# Fitting a helical minibinder to a PadR family regulator

The site on this PadR family transcriptional regulator from Hyphomonadaceae mixes greasy side chains with charged and polar ones. The problem for a 70-residue minibinder was to cover the former without leaving the latter deprived of both water and partners. All structures and binding effects here are computed predictions, plausible but unmeasured.

Target: MLKAPVKPPLEVMEIEACPSRMVMEMLADKWKLMVFHSLRQRDVMRNGELMRALNGVSQKMLTQTLRALERDGLIYRKDYQEVPPRVEYGLTELGLSLSEPILQISDWGQMNMDAVKEARKTYDHAESVLAD

Starting binder: SDDDDEEFRRAYRELRRLVENGASDDEIIKAAEKVIKLFLKVDDDEDNIILGLFAMGAVIKYERRRARRQ

Predicted structure:
């Protein structure tokens, strides 16, 4: 009469390991999105180029954003070890693949907005009739 | 900031209009890039992030469509 094993409190770890987490974290972060967009458009950029492209970002925020993206394997950092220093950032293959979920979310909204609006009209009309 | 918010929303509405009316890939891409540029000027609240994301998706979609047509 052995009961199922006691589960450790791993629900937090399961959420952290969820394959969707990386996408959701990027979609919720303005500066991650802006870095992604910039590097998608220009392939490779230096820190100063990113600072100029993302007018309004602090150097501290940009550094933190780049570190987070690099830690997640979404961008690479290449130090050419030159004098004067040359350090460049680009999207990894994994980073570039996030174009697909961004596209699909945006495209669904575009393709289905009229259907959703029509459904809302029907629902709202039925609600007003019943309120009489 | 209220001016920035209004400019951002106007750019978003123009992008939506161009997409809905079947404008050229280049017109849509240009309008979407304007939304993304103005996204720099507005808060990172949820509504603004949603509109910025829509514009980024539009850039991806219509750049790919343009590339296929060449």
């Amino acid at each position: 009469m052995l009961k199922a094993p006691v589960k450790p409190p791993l629900e937090v770890m399961e959420i952290e390991a969820c394959p969707s987490r990386m996408v959701m974290e990027m979609l919720a972060d303005k500066w991650k999105l802006m870095v992604f967009h910039s590097l998608r458009q220009r392939d490779v950029m230096r820190n100063g180029e990113l600072m100029r492209a993302l007018n309004g970002v602090s150097q501290k925020m940009l550094t933190q954003t780049l570190r987070a993206l690099e830690r997640d394997g979404l961008i690479y950092r290449k130090d050419y070890q030159e004098v004067p220093p040359r350090v460049e950032y680009g999207l990894t293959e994994l980073g570039l693949s996030l174009s697909e979920p961004i596209l699909q979310i945006s495209d669904w909204g575009q393709m289905n907005m009229d259907a959703v609006k029509e459904a809302r009209k029907t629902y709202d009309h039925a609600e007003s009739v019943l309120a009489d | 900031s209220d001016d920035d918010d209004e400019e951002f929303r106007r750019a978003y509405r123009e992008l939506r209009r161009l997409v809905e009316n079947g404008a050229s890939d280049d017109e849509i891409i240009k309008a979407a890039e304007k939304v993304i540029k103005l996204f720099l000027k507005v808060d990172d609240d949820e509504d603004n992030i949603i509109l910025g994301l829509f514009a980024m998706g539009a850039v991806i979609k219509y750049e790919r469509r343009r590339a296929r047509r060449q």

Each round mutated the reference, meaning the best binder so far.

## The surface around target His37

Round 1 made Glu33→Asp in helix 2 and Met56→Leu in helix 3, and ranked worse. The shorter Asp33 lost hydrogen bonds to target His37 and Gln41, probably for lack of reach. Leu56 kept target His37 but traded Leu33 and Met34 for Phe36 and Ile102. Either mutation could have been responsible, and neither was kept.

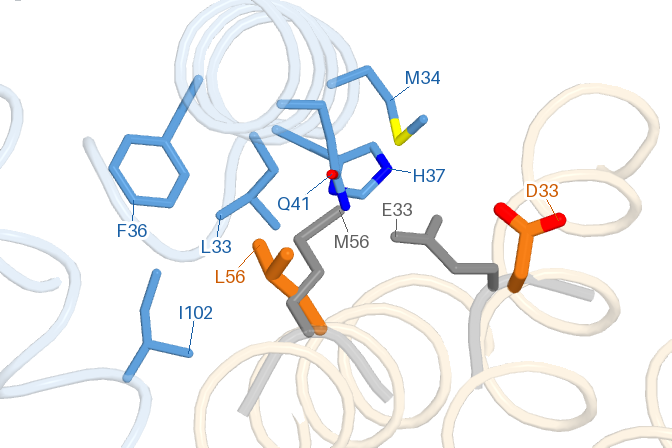
Met56→Leu and Glu33→Asp, with old side chains gray, new ones orange, and target residues including Met34, His37 and Gln41 blue. The close-ups each come from a single predicted structure, whose polar contacts are dashed; the text counts only contacts that most of the models share.

Round 2 paired Tyr12→Val in helix 1 with Met56→Ile, for a predicted gain, and both were kept. Position 12 had no lasting target contact either way. Ile56 stayed against target Leu33 and His37 while leaving Met34, so the contacts did not explain the gain.

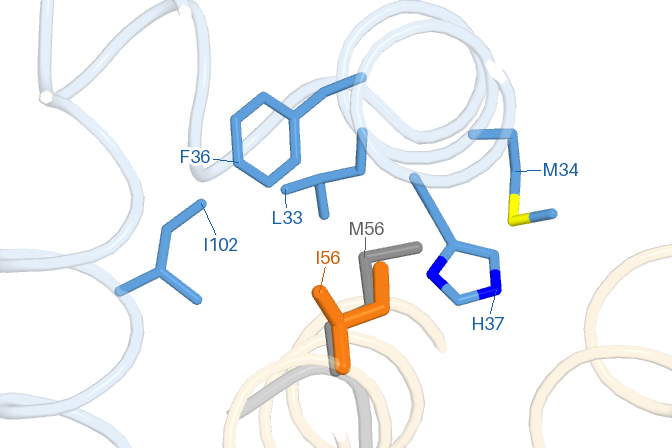
Met56→Ile with target Leu33, Met34 and His37.

Round 3, Glu63→Gln in helix 3, was expected to enhance affinity and became the reference. A salt bridge to target Arg40 gave way to hydrogen bonds with both Arg40 and Gln41. An amide can donate as well as accept hydrogen bonds, which may suit this polar pair better than a carboxylate.

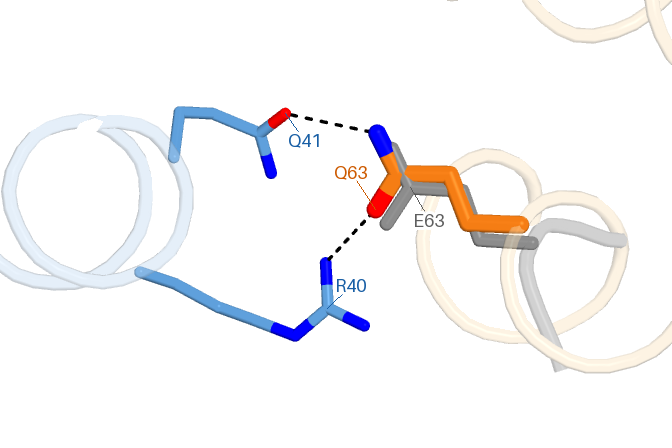
Glu63→Gln with target Arg40 and Gln41.

## The patch around target Lys30 and Met34

Round 4 tried Val19→Ile in helix 1 and Leu40→Met in helix 2; the ranking hardly moved, and the reference stood. Ile19 met target Gln110 as valine had. Met40 preserved leucine's contacts with target Lys30, Trp31, Met34 and Leu54 and added Asn55, without evident benefit.

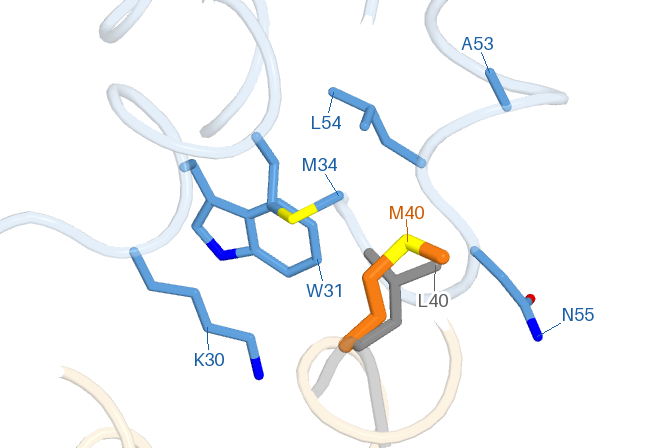
Leu40→Met with target Trp31, Met34, Leu54 and Asn55.

Round 5 combined Arg16→His (helix 1), Phe39→Tyr (helix 2), and Val42→Leu and Asp44→Arg (the following loop). The predicted loss was large, and all were discarded. Arg44 gave up a salt bridge to target Lys30, Tyr39 lost a backbone hydrogen bond to that lysine, and His16 lost a hydrogen bond to target Gln110. Leu42 kept its backbone bond. Charge reversal beside the lysine was a plausible cause, though not isolated, and a new salt bridge from binder Asp47 to target Arg120 did not compensate.

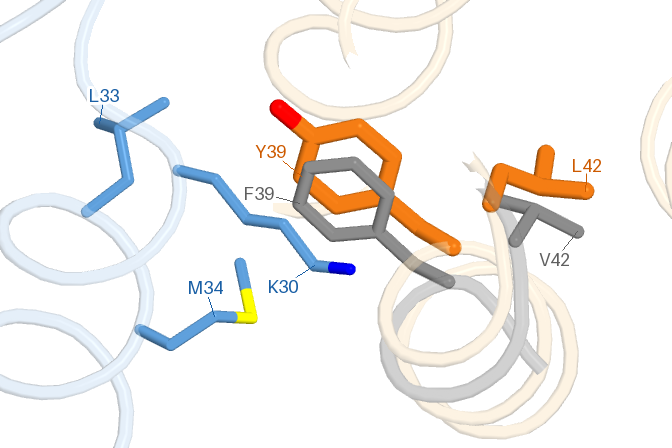
Phe39→Tyr and Val42→Leu with target Lys30, Leu33 and Met34.

Round 6 introduced Ile36→Leu and Leu40→Met in helix 2, with Ile50→Leu and Leu53→Ile in helix 3. It ranked better, and all four were carried forward. Positions 36 and 40 kept their partners, and position 50 still had none. Ile53 held target Leu33 while exchanging Ile102 for Leu27. The hydrophobic surfaces may have fitted more closely, but no single mutation could be credited.

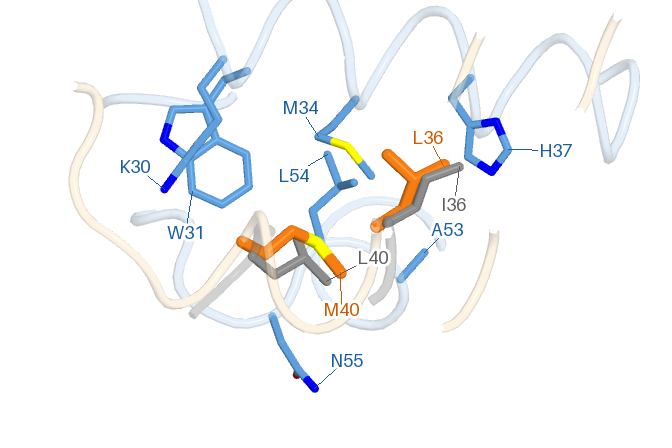
Leu40→Met and Ile36→Leu with target Trp31, Met34, His37 and Leu54.

## Target Gln110 and the face opposite binder helix 2

Round 7 tested Val19→Ile alone, with an essentially neutral predicted effect, and it was not kept. Both side chains only grazed target Gln110, apparently leaving the extra carbon little to cover.

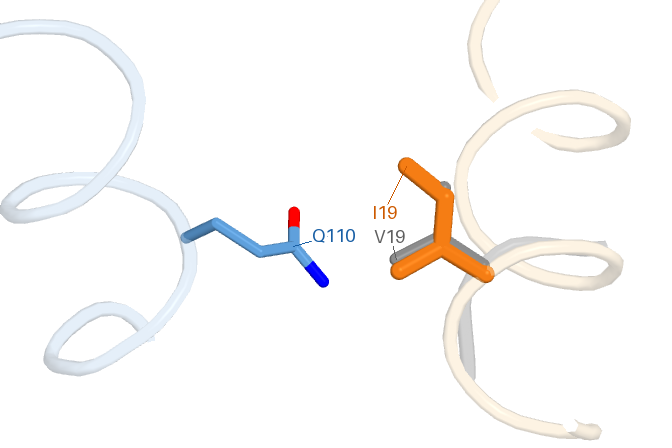
Val19→Ile with target Gln110.

In round 8, Glu20→His in helix 1 and Leu36→Asp had a negative predicted effect and were dropped. Position 20 remained at the fringe of target Gln110. Asp36 gained a hydrogen bond to target His37 but lost contact with Met34. Placing a carboxylate in a greasy patch probably cost more than that bond returned.

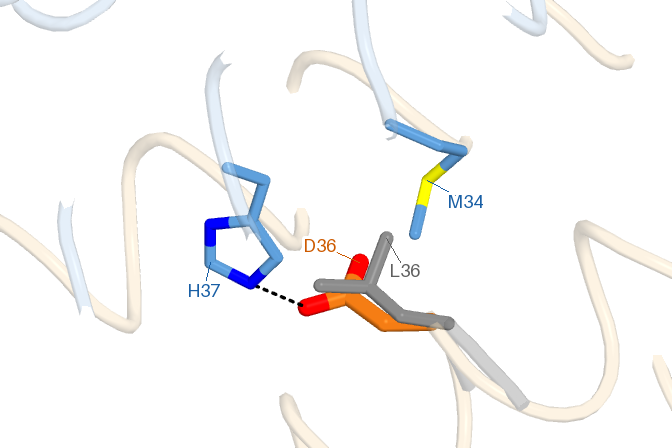
Leu36→Asp with target Met34 and His37.

Round 9, Phe39→Tyr with Phe54→Leu in helix 3, ranked about level, leaving the reference unchanged. Tyr39 reproduced phenylalanine's contacts with target Lys30 and Met34, suggesting that it was not the main problem in round 5. Leu54 kept a backbone hydrogen bond to target Ser106 but no longer rested against Gln110.

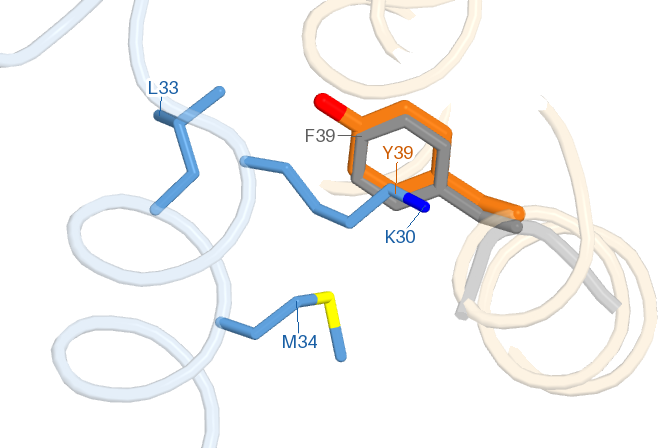
Phe39→Tyr with target Lys30, Leu33 and Met34.

Round 10 made Phe39→Leu and Gln63→Asn, which together were expected to reduce affinity and were set aside. Leu39 lost the ring's contact with target Met34. Asn63 lost the hydrogen bonds to target Arg40 and Gln41. Both replacements may simply have been too short.

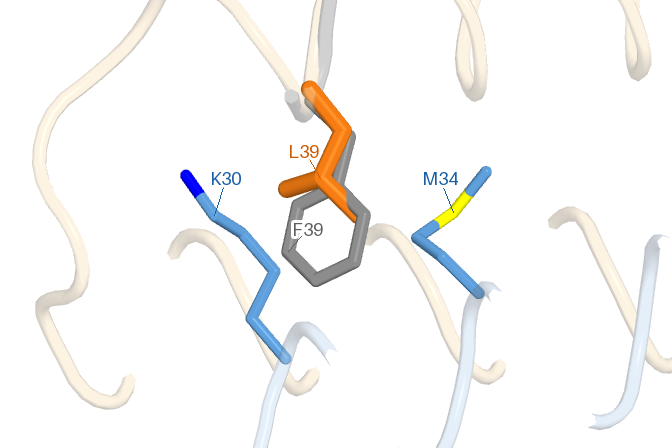
Phe39→Leu with target Lys30 and Met34.

Round 11 brought Arg16→Tyr, Glu33→Leu, Ala58→Gln in helix 3, and Gln63→Thr. It ranked far worse, and none was retained. Thr63 made no lasting contact, again abandoning target Arg40 and Gln41, while Gln58 gained a hydrogen bond to target Ser106. Positions 16 and 33 made only marginal contacts before and after. Losing Gln63 was the clearest liability, though the other mutations may have contributed.

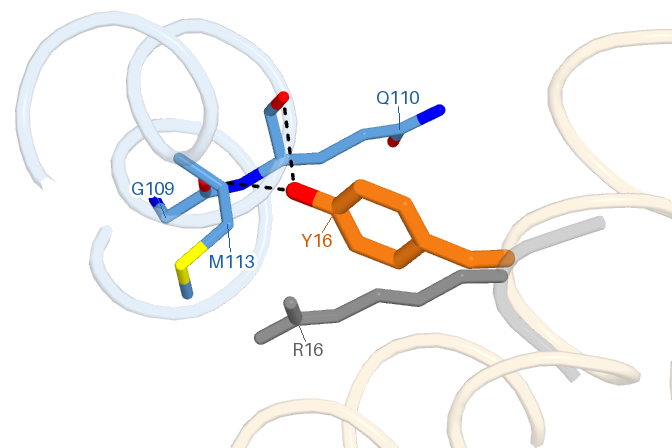
Arg16→Tyr with target Gly109, Gln110 and Met113.

## Along binder helix 3 and the neighboring rim

Round 12 combined Leu36→Tyr with Ile49→Tyr and Ile53→Val in helix 3, giving a large predicted loss; the reference stood. Tyr36 kept its partners and Tyr49 hydrogen-bonded to the backbone of target Leu27, but the smaller Val53 lost target Leu33. Binder Met40 also parted from target Trp31 and Leu54, and binder Ile56 from target Phe36. The bulky rings may have disturbed the surrounding packing.

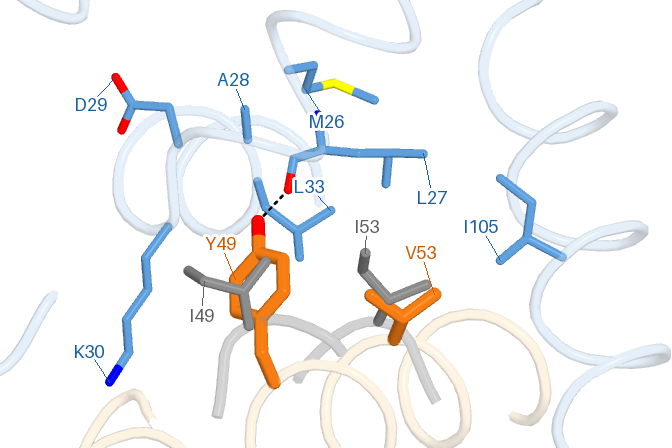
Ile49→Tyr and Ile53→Val with target Leu27, Lys30 and Leu33.

In round 13, Glu20→Asp with Gly57→Ala and Lys61→Arg in helix 3 left predicted affinity about the same, and none was adopted. Arg61 preserved the salt bridge to target Asp107, as another positive side chain might. Ala57 settled against target Leu103, perhaps offset by the lost bond between binder Phe54 and target Ser106. Asp20 made no lasting contact.

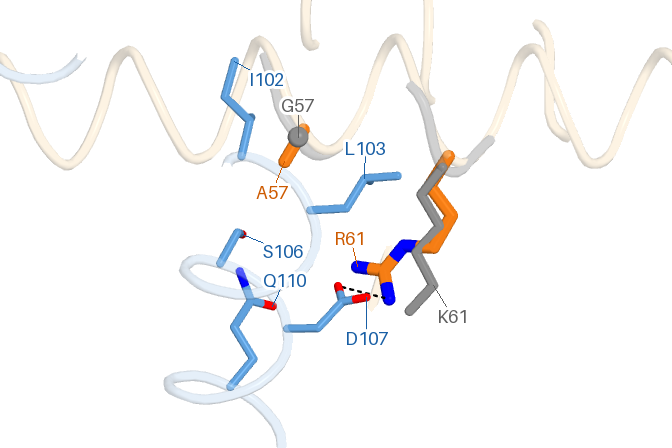
Lys61→Arg and Gly57→Ala with target Leu103, Ser106 and Asp107.

Round 14, Val19→Ile with Glu20→Lys, ranked alongside the reference and did not replace it. Ile19 leaned on target Gln110, while Lys20 only brushed target Asp114. The opposite charges formed no salt bridge, which may explain the indifference.

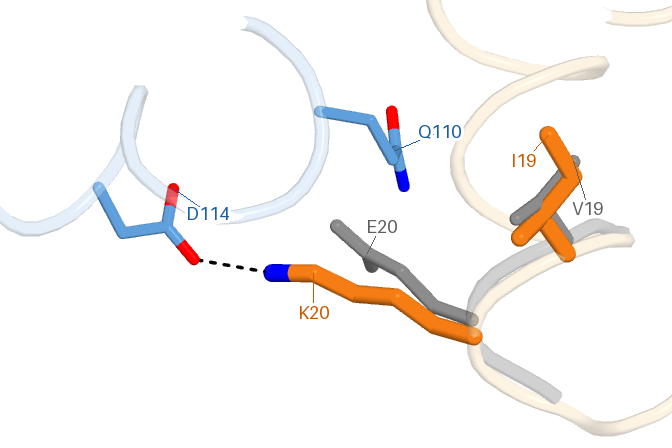
Val19→Ile and Glu20→Lys with target Gln110 and Asp114.

Round 15 joined Ile49→Tyr, Lys61→Arg and Gln63→Met; the predicted effect was negative, and they were dropped. Tyr49 spread over target Leu27 through Lys30 and Leu33, and Arg61 kept its salt bridge. However, Met63 lay against target Gln41 without glutamine's hydrogen bonds, and binder Phe39 lost its backbone bond to target Lys30. Those polar losses seemed to outweigh the wider packing.

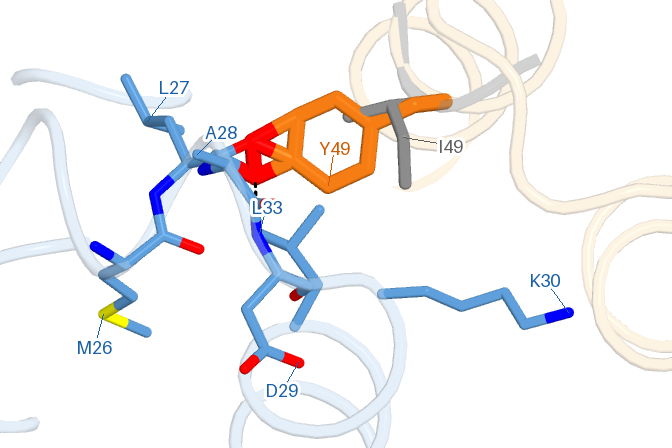
Ile49→Tyr with target Leu27, Ala28, Asp29, Lys30 and Leu33.

Round 16 made Asp3→Glu in helix 1, Val19→Ile and Phe54→Ile. It ranked better, and all three were kept. Glu3 had no lasting contact, and Ile19 only skimmed target Gln110. Ile54 retained the backbone bond to target Ser106 and nestled against Ser106 and Gly109 instead of Gln110. Binder Arg16 gained a hydrogen bond to the backbone of target Gln110, and binder Leu51 reached target Met113. Since Val19→Ile alone had been neutral, Ile54 was the likeliest contributor, perhaps by allowing a closer approach, though it was never tested alone.

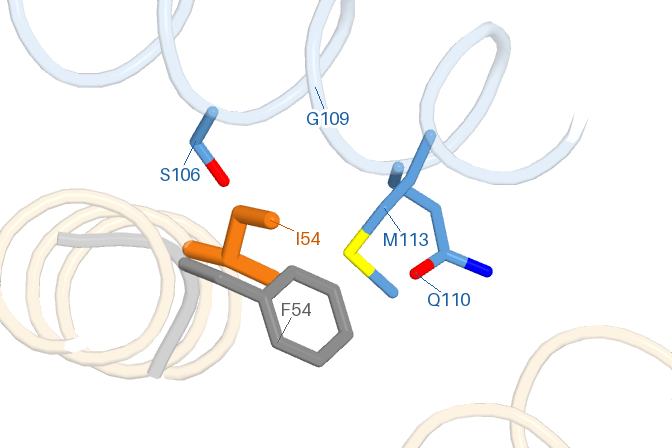
Phe54→Ile with target Ser106, Gly109, Gln110 and Met113.

## The whole interface

The round 16 design was the best overall and ranked far better than the start. It carried Asp3→Glu, Tyr12→Val, Val19→Ile, Ile36→Leu, Leu40→Met, Ile50→Leu, Leu53→Ile, Phe54→Ile, Met56→Ile and Glu63→Gln, and its interface was predicted with confidence.

Final binder: SDEDDEEFRRAVRELRRLIENGASDDEIIKAAEKVLKLFMKVDDDEDNILLGIIAIGAVIKYQRRRARRQ

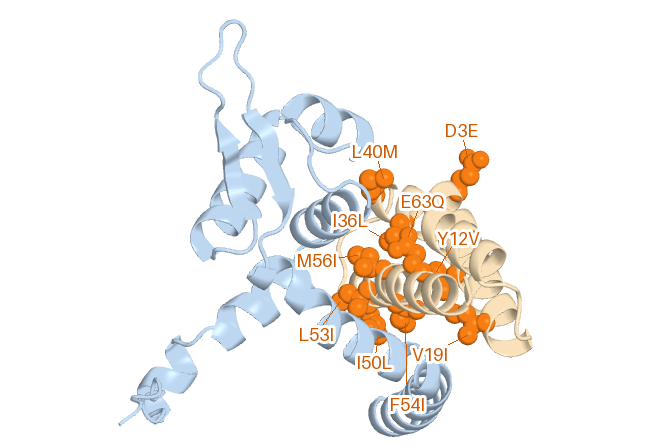
The final complex, with the target pale blue, the binder pale orange and side chains that differ from the start as orange spheres.

The predictions favored a hydrophobic center built from binder helices 2 and 3. Leu36, an aromatic ring at 39, and methionine or leucine at 40 surrounded target Met34. Isoleucines at 49, 53, 54, 56 and 60 covered the surface around target Leu27, Leu33, Ile102 and Ser106, although the evidence on these shapes came from combined mutations.

At the polar edge, the best-supported preference was for glutamine at binder position 63, facing target Arg40 and Gln41. The favored design also paired binder Asp44 with target Lys30, a positive residue at 61 with target Asp107, binder Arg16 with target Gln110 and Asp114, and binder Glu33 with target His37. Binder positions 19 and 20 appeared to matter little.

The predictions disfavored combinations that put a carboxylate at 36, reversed the charge at 44, shortened the side chain at 33, 39 or 53, placed tyrosine at 49, or gave up the hydrogen bonds of Gln63.